# Reviewing minibinder edits against a SWIM-type domain-containing protein

A tyrosine at the head of a strongly aromatic stretch of helix marked the site on this target, a SWIM-type domain-containing protein from flowering plants (Mesangiospermae). The site also took in a positively charged loop and the hydrophobic end of the chain.

Target sequence: MPAATSVSLAVADAVWAEIRSAGRASDEHLSILETLFGKNMLRACKIVDERGVRRVTGAPSGRSVFLVMGESKRKEEYLCFPEHLCTCYSFFYDVVGRGEQLSCKHQLAARLAEAVGEHQEVEVKDEELANMLVIL

Starting minibinder, 90 residues: SSKKERERARLRKIIEAKLKALAKDFVADYRAWKKANPGDQVTPAEFLRRNFKKYWGRFMEINAIAAKIGESPDDVLEEFFEEARKIAAQ

Folding the sequences together gives this model.
Amino acid sequence: MPAATSVSLAVADAVWAEIRSAGRASDEHLSILETLFGKNMLRACKIVDERGVRRVTGAPSGRSVFLVMGESKRKEEYLCFPEHLCTCYSFFYDVVGRGEQLSCKHQLAARLAEAVGEHQEVEVKDEELANMLVIL
Amino acid sequence: SSKKERERARLRKIIEAKLKALAKDFVADYRAWKKANPGDQVTPAEFLRRNFKKYWGRFMEINAIAAKIGESPDDVLEEFFEEARKIAAQ
């Protein structure tokens, strides 16, 4: 990774840790994140405000994945590992392909919702979680 | 109206054929990679993430055709995964 990208991600990680510790995102936190992630941060806030984030946890393993509200008529939700992967077009093209964005809006929405506790919790059996993840 | 419907159907068949060929090549690449790396637990989506630049041109070609019939890049990507899943299950 370019050094500037690594510095930006380190700053973001510190901000996410502060938000998680406080249980809420201050205006200063959001301003820093918007500087780093641009309009995707604003879009992520909207998704969280609209209750568009669910965490699906498998029992008994405790492993989880996020389902984040989509805009596409054909695909209503995207599978998301906030630090690693999203199944959306923007993740593959803008983050992986072009390298023009650090994260897609769905990854940011999942991180924000989890940090402030504004996500829905859903428990499934590990077998069901495995079936969801096979698509990936 | 009817003429537009026939053209849409024609382009749709082209998109489907190209997606099936791309998914077939992708699954073959994934299986070859897994055989060479038996200890790694890498899903198809993660393999695509790591290797996306290999398939970039073919995705862009399909997206250009799909745009003519109002299908988004997200629609194309979802159809790709569905085709890949079908082929992997064979």
């Amino acid at each position: 990774m370019p050094a500037a990208t690594s510095v930006s991600l380190a700053v973001a990680d510190a901000v996410w840790a502060e938000i998680r510790s406080a249980g809420r995102a201050s205006d200063e936190h959001l301003s820093i994140l918007e500087t780093l992630f641009g309009k995707n941060m604003l879009r992520a806030c909207k998704i969280v405000d609209e209750r568009g984030v669910r965490r699906v946890t498998g029992a008994p393993s405790g492993r989880s994945v996020f389902l984040v509200m989509g805009e596409s008529k054909r695909k209503e939700e995207y599978l998301c590992f906030p630090e690693h992967l999203c199944t959306c077009y923007s993740f593959f093209y803008d983050v992986v392909g072009r390298g023009e964005q650090l994260s897609c809006k769905h990854q940011l929405a999942a991180r924000l919702a989890e940090a402030v506790g504004e996500h829905q919790e859903v428990e499934v059996k590990d077998e069901e979680l495995a079936n969801m993840l096979v698509i990936l | 109206s009817s003429k537009k419907e026939r053209e849409r159907a024609r382009l749709r068949k082209i998109i489907e054929a190209k997606l099936k060929a791309l998914a077939k090549d992708f699954v073959a690449d994934y299986r070859a990679w897994k055989k060479a790396n038996p200890g790694d637990q890498v899903t198809p989506a993660e393999f695509l993430r790591r290797n996306f630049k290999k398939y970039w041109g073919r995705f862009m070609e399909i997206n250009a055709i799909a745009a003519k019939i109002g299908e988004s890049p997200d629609d194309v990507l979802e159809e790709f995964f569905e085709e890949a899943r079908k082929i992997a299950a064979q």

All complexes were modelled, and all binding outcomes were predicted from them rather than measured. Each candidate was made from the best design so far, the incumbent, and compared with it.

## R49K

The first edit exchanged Arg49, in the binder's second helix, for lysine. The starting design could not be placed reliably on the target, so the arginine had no assignable contacts. The change greatly boosted predicted binding, and this candidate became the incumbent.

Lys49 hydrogen-bonded to the backbone of target His84 and lay against Leu85 and Phe91. Its slim chain and compact amine may have fitted there better than arginine's broad guanidinium group.

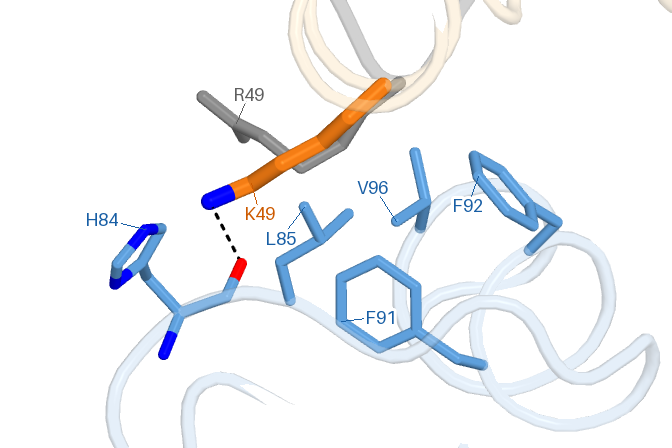
R49K is shown with the old side chain gray, the new one orange, and target residues including His84, Leu85 and Phe91 blue. The close-ups each come from a single predicted structure, whose polar contacts are dashed; the text follows the consensus of the predictions, so the two can differ.

## P44L

Binder Pro44, which began the second helix and rested on target Val134 and Leu136, became leucine. In the models, P44L appeared to compromise binding severely, and it was set aside.

No dependable binding arrangement emerged. Proline's rigid ring may have helped organize the start of the helix in this sequence, but there were no contacts to check that against.

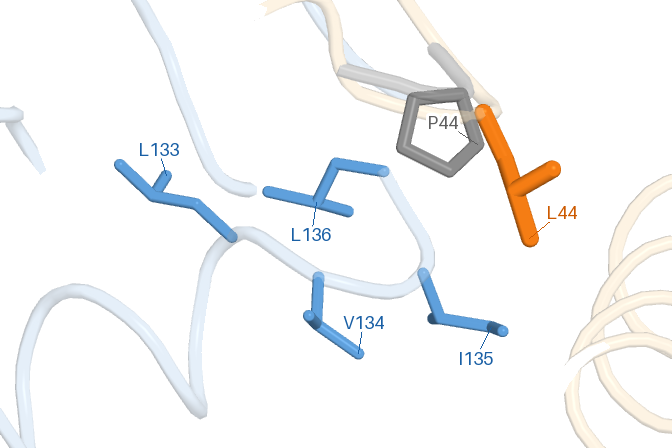
P44L is overlaid on the earlier design's pose beside target Leu133, Val134, Ile135 and Leu136.

## W56I+E78K

Binder Trp56 had covered target Tyr93, Gly97 and Arg98, while Glu78, in the third helix, had touched target Arg74 and formed a salt bridge with Lys75. With isoleucine and lysine in their places, the binder was predicted to bind worse, and neither edit was kept.

Ile56 reached only target Tyr93, and Lys78 paired with target Glu76. Reduced helix coverage or a positive charge beside the basic loop could have been responsible; the two edits were not tested separately.

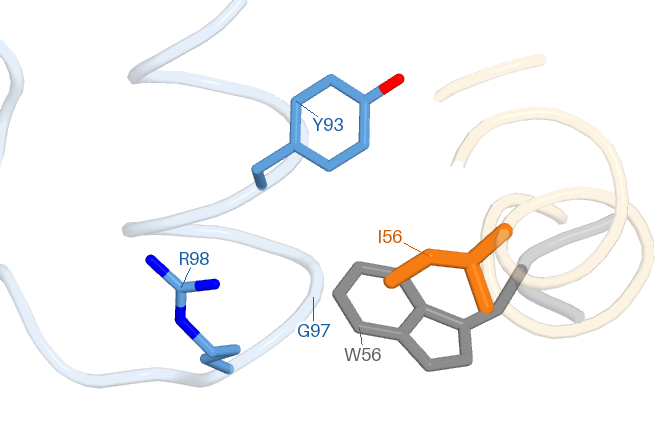
W56I is shown with target Tyr93, Gly97 and Arg98.

## T43S+P44L

This candidate put serine at binder Thr43, a loop residue touching target Leu133, and leucine at Pro44, which met target Val134 and Leu136. Swapped into the incumbent, the pair sharply impaired predicted binding and was dropped.

Ser43 held no lasting contact, Leu44 only grazed target Leu136, and binder Phe52 lost target Val96. The hold on the chain end seemed to loosen, although P44L had fared badly alone and the serine's share was unclear.

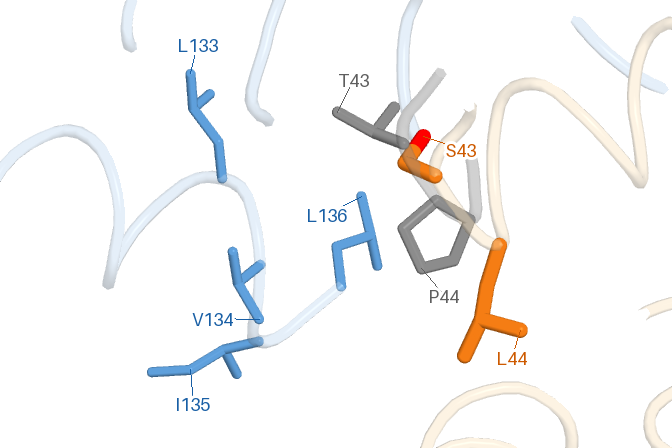
T43S+P44L is shown along the target segment from Leu133 to Leu136.

## K49A

Alanine replaced binder Lys49, which had bonded to the backbone of target His84 and leaned on Leu85 and Phe91. By the computation, K49A appeared to compromise binding heavily, so lysine stayed.

Ala49 touched target Phe91 and Phe92, but its methyl group could not supply the hydrogen bond. Binder Ala45 also lost target Leu85, and binder Glu78 lost target Lys75, suggesting that the lysine helped seat the wider interface.

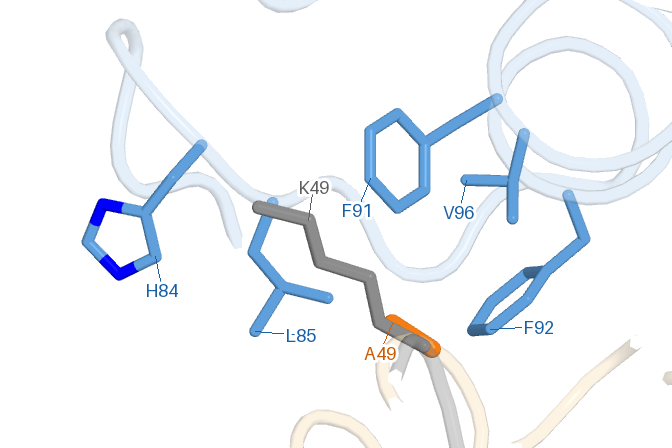
K49A is shown among target His84, Leu85, Phe91, Phe92 and Val96.

## P44L+M60E

Leucine replaced binder Pro44, against target Val134 and Leu136, while glutamate replaced Met60, a second-helix residue against target Tyr93. With both in place, the modelled binder plausibly bound better, and it became the incumbent.

Leu44 had no persistent contact, while Glu60 both touched and hydrogen-bonded to target Tyr93. Binder Thr43, Glu46 and Phe52 gained contacts with target Leu136, His84 and Tyr89, respectively, though some packing on target Val96 and Tyr93 was lost. Only M60E distinguished this candidate from P44L alone, so the effect of Leu44 apparently depended on position 60.

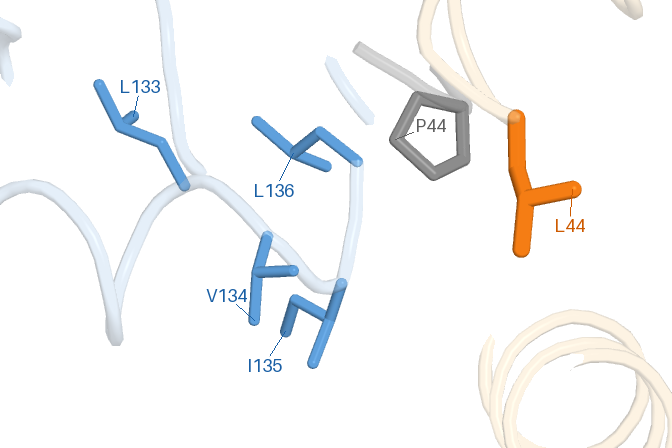
The P44L edit of this pair is shown near target Val134, Ile135 and Leu136.

## E60A

Binder Glu60, with its packing and hydrogen bond to target Tyr93, was cut back to alanine. The change left predicted binding about the same, and the incumbent kept glutamate.

Ala60 made no regular contact with the target. The hydrogen bond therefore seemed dispensable here, and the preceding gain may have owed more to removing methionine than to adding glutamate.

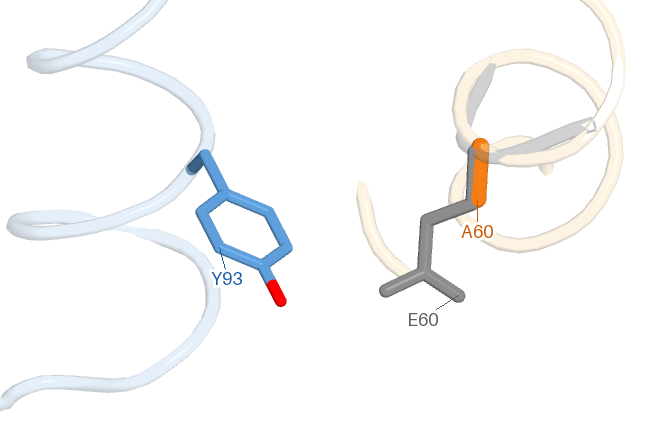
E60A is shown opposite target Tyr93.

## S72D

The binder's Ser72, in the loop before the third helix, had only brushed target Arg74 and was changed to aspartate. In the predictions, S72D appeared neutral and was not carried forward.

Asp72 found no stable partner despite the nearby positive charges. Binder Asp75 gained a hydrogen bond to the target's own Ser72, but binder Thr43 lost one to the backbone of target Leu136, and binder Arg12 approached the like-charged target Arg74. These shifts may have cancelled out.

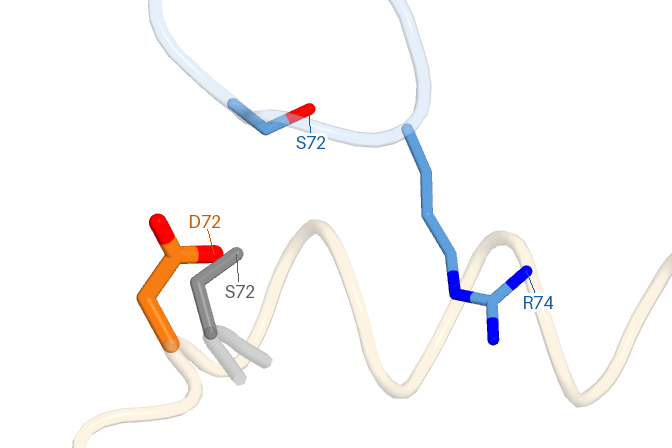
The binder's S72D edit is shown with target Ser72 and Arg74.

## K49A alongside Leu44 and Glu60

Binder Lys49, now touching target Phe91 and Val96 and still bonded to the His84 backbone, was again changed to alanine. The resulting binder was expected to bind worse, and lysine was retained.

Ala49 met only target Phe92, and binder Glu46 lost its hydrogen bond to target His84. Both alanine candidates thus pointed to the value of reaching that histidine.

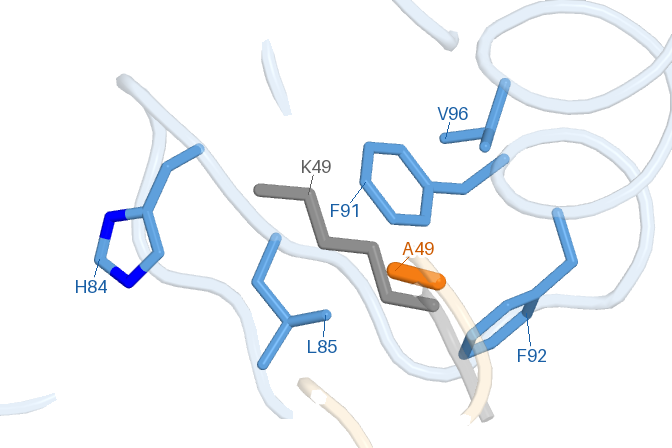
K49A is shown with target residues including His84, Phe91, Phe92 and Val96.

## F52L

Leucine replaced binder Phe52, which sat midway along the second helix among target Tyr89, Phe92 and Tyr93. Introduced into the incumbent, it greatly impaired computed binding and was rejected.

Leu52 touched target Phe92 and Val96 but neither tyrosine, and contacts with target His84 and Leu136 were lost elsewhere. A flat ring probably filled this aromatic cluster in a way that a smaller, branched side chain could not.

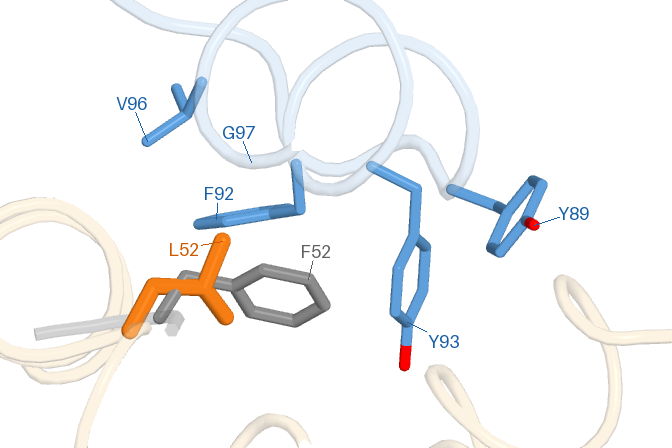
F52L is shown with target Tyr89, Phe92, Tyr93, Val96 and Gly97.

## L77W

Binder Leu77, on the third helix against target Cys88, Tyr89 and Phe92, was enlarged to tryptophan. According to the models, L77W appeared to weaken binding, so leucine remained.

Trp77 kept those partners and added a hydrogen bond to the backbone of target Thr87. However, binder Glu46, Phe52 and Lys53 lost contacts with target His84, Tyr89 and Gly97, respectively. The extra bulk may have disturbed the neighbouring helix at a cost greater than any gains.

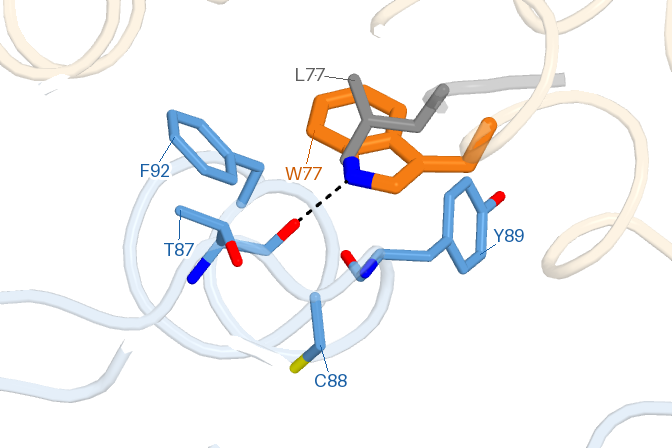
L77W is shown beside target Thr87, Cys88, Tyr89 and Phe92.

## R85M

Methionine replaced binder Arg85, which lay against target Ile135 late in the third helix. With R85M in place, the modelled binder plausibly bound about as well, and the incumbent stood.

Met85 touched target Val134 and Ile135, while binder Glu60 moved its hydrogen bond from target Tyr93 to Tyr89. Either long side chain seemed adequate to cover this hydrophobic edge.

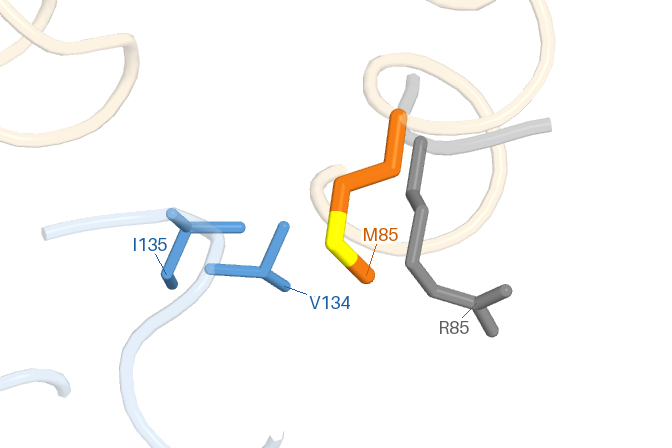
R85M is shown next to target Val134 and Ile135.

## W56M

Binder Trp56, reaching from the second helix to target Tyr93, Gly97 and Arg98, became methionine. The swap boosted predicted binding, making this candidate the incumbent.

Met56 kept target Tyr93 and Gly97 but gave up Arg98. Elsewhere, binder Asp75 engaged target Ser72 and Arg74, and binder Glu82 formed a salt bridge with that arginine. A flexible, unbranched side chain may have let the binder settle toward the basic loop while still reaching Gly97, which the earlier isoleucine had missed.

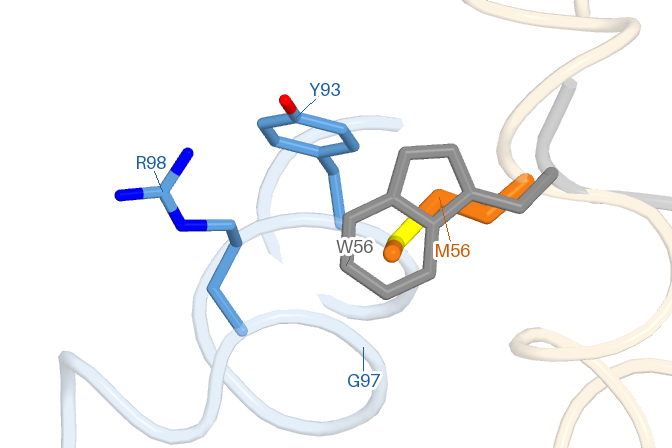
W56M is shown against target Tyr93, Gly97 and Arg98.

## P73W

Tryptophan replaced binder Pro73, which opened the third helix and rested on target Tyr89. In the calculations, P73W appeared to compromise binding, and it was not adopted.

Trp73 spread across target Cys88, Tyr89, Phe92 and Tyr93 and bonded to the Thr87 backbone. The binder shifted, however, losing hydrogen bonds to target His84 and packing against Leu85. The large ring likely gained its local contacts at the expense of the overall fit.

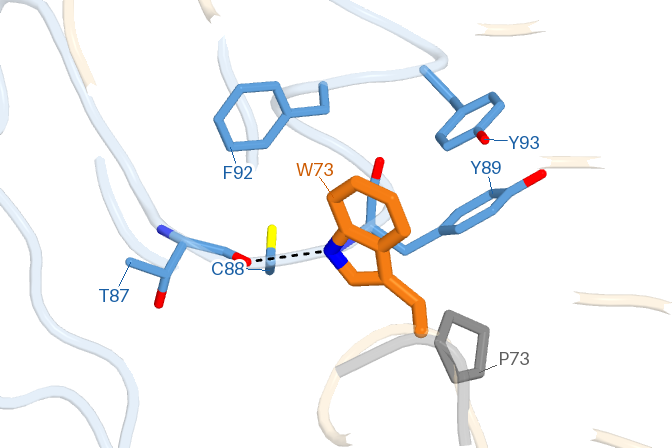
P73W is shown near target Thr87, Cys88, Tyr89, Phe92 and Tyr93, with the old binder superimposed on the new pose.

## E60A alongside Met56

Binder Glu60, still touching and hydrogen-bonding to target Tyr93, was changed to alanine in the incumbent carrying Met56. This time the binder was predicted to bind worse, and glutamate stayed.

Ala60 only skimmed target Tyr89, and contacts around target Ile135 and Leu136 rearranged. Because the same edit had been neutral beside Trp56, the hold of Glu60 on target Tyr93 may have mattered more once its neighbour was smaller.

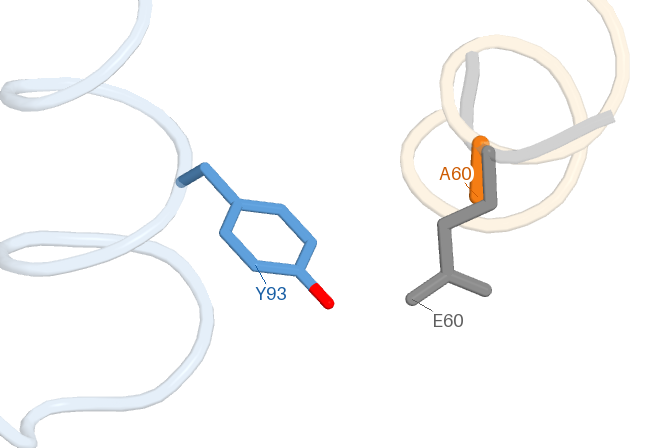
E60A is shown with target Tyr93.

## F59M

Binder Phe59, a second-helix residue lying against target Tyr89, became methionine. Placed in the incumbent, the edit impaired predicted binding and was discarded.

Met59 made only glancing contact with target Tyr93. Binder Phe52 and Asn63 both lost target Tyr89, with Asn63 turning to Tyr93, while binder Glu60 moved to target Arg98. The phenyl ring had probably helped organize the contacts around both tyrosines.

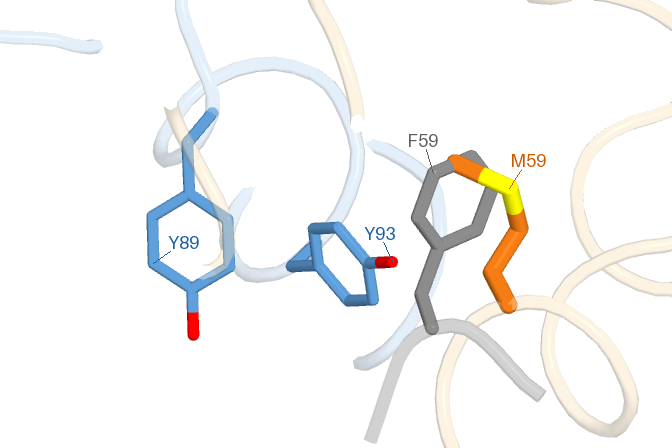
F59M is shown with target Tyr89 and Tyr93.

## P44L+R49K+W56M+M60E

The best design in the series carried these edits and ranked far above the start in predicted binding, with a confidently modelled interface.

Final sequence: SSKKERERARLRKIIEAKLKALAKDFVADYRAWKKANPGDQVTLAEFLKRNFKKYMGRFEEINAIAAKIGESPDDVLEEFFEEARKIAAQ

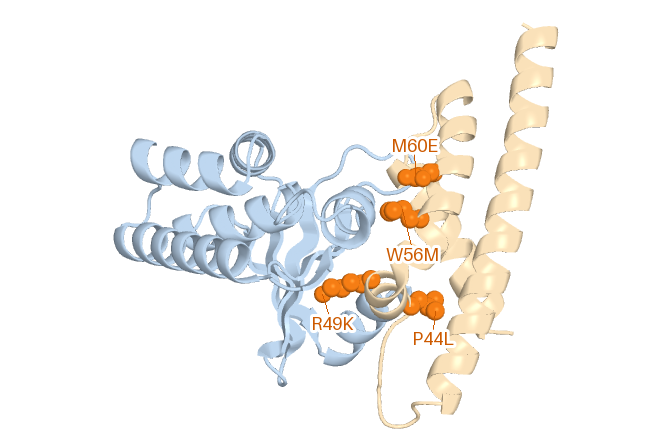
The whole final complex is shown with the target pale blue, the binder pale orange, and the side chains of P44L+R49K+W56M+M60E as orange spheres.

The predictions favored a closely fitted hydrophobic face over target Tyr89, Phe92 and Tyr93. On the binder, that meant phenylalanine at 52 and 59, flexible methionine at 56, proline at 73 and leucine at 77. Replacing either ring with an aliphatic chain lowered predicted binding, as did tryptophan at 73 or 77 despite its added contacts.

Around that core, the models preferred lysine to arginine or alanine at binder position 49, where it reached target His84. They favored binder Glu60 against target Tyr93 when Met56 was present. Acidic binder residues Asp75, Glu78, Glu79 and Glu82 faced the loop bearing target Arg74 and Lys75, although none was tested alone and another acid at 72 brought no gain.

At the target's chain end, binder Leu44 and Ala45 made backbone hydrogen bonds to Leu136, and binder position 85 accepted arginine or methionine. The predictions argued against combining Leu44 with Met60, and against assuming that an edit would behave the same way once the rest of the binder had changed.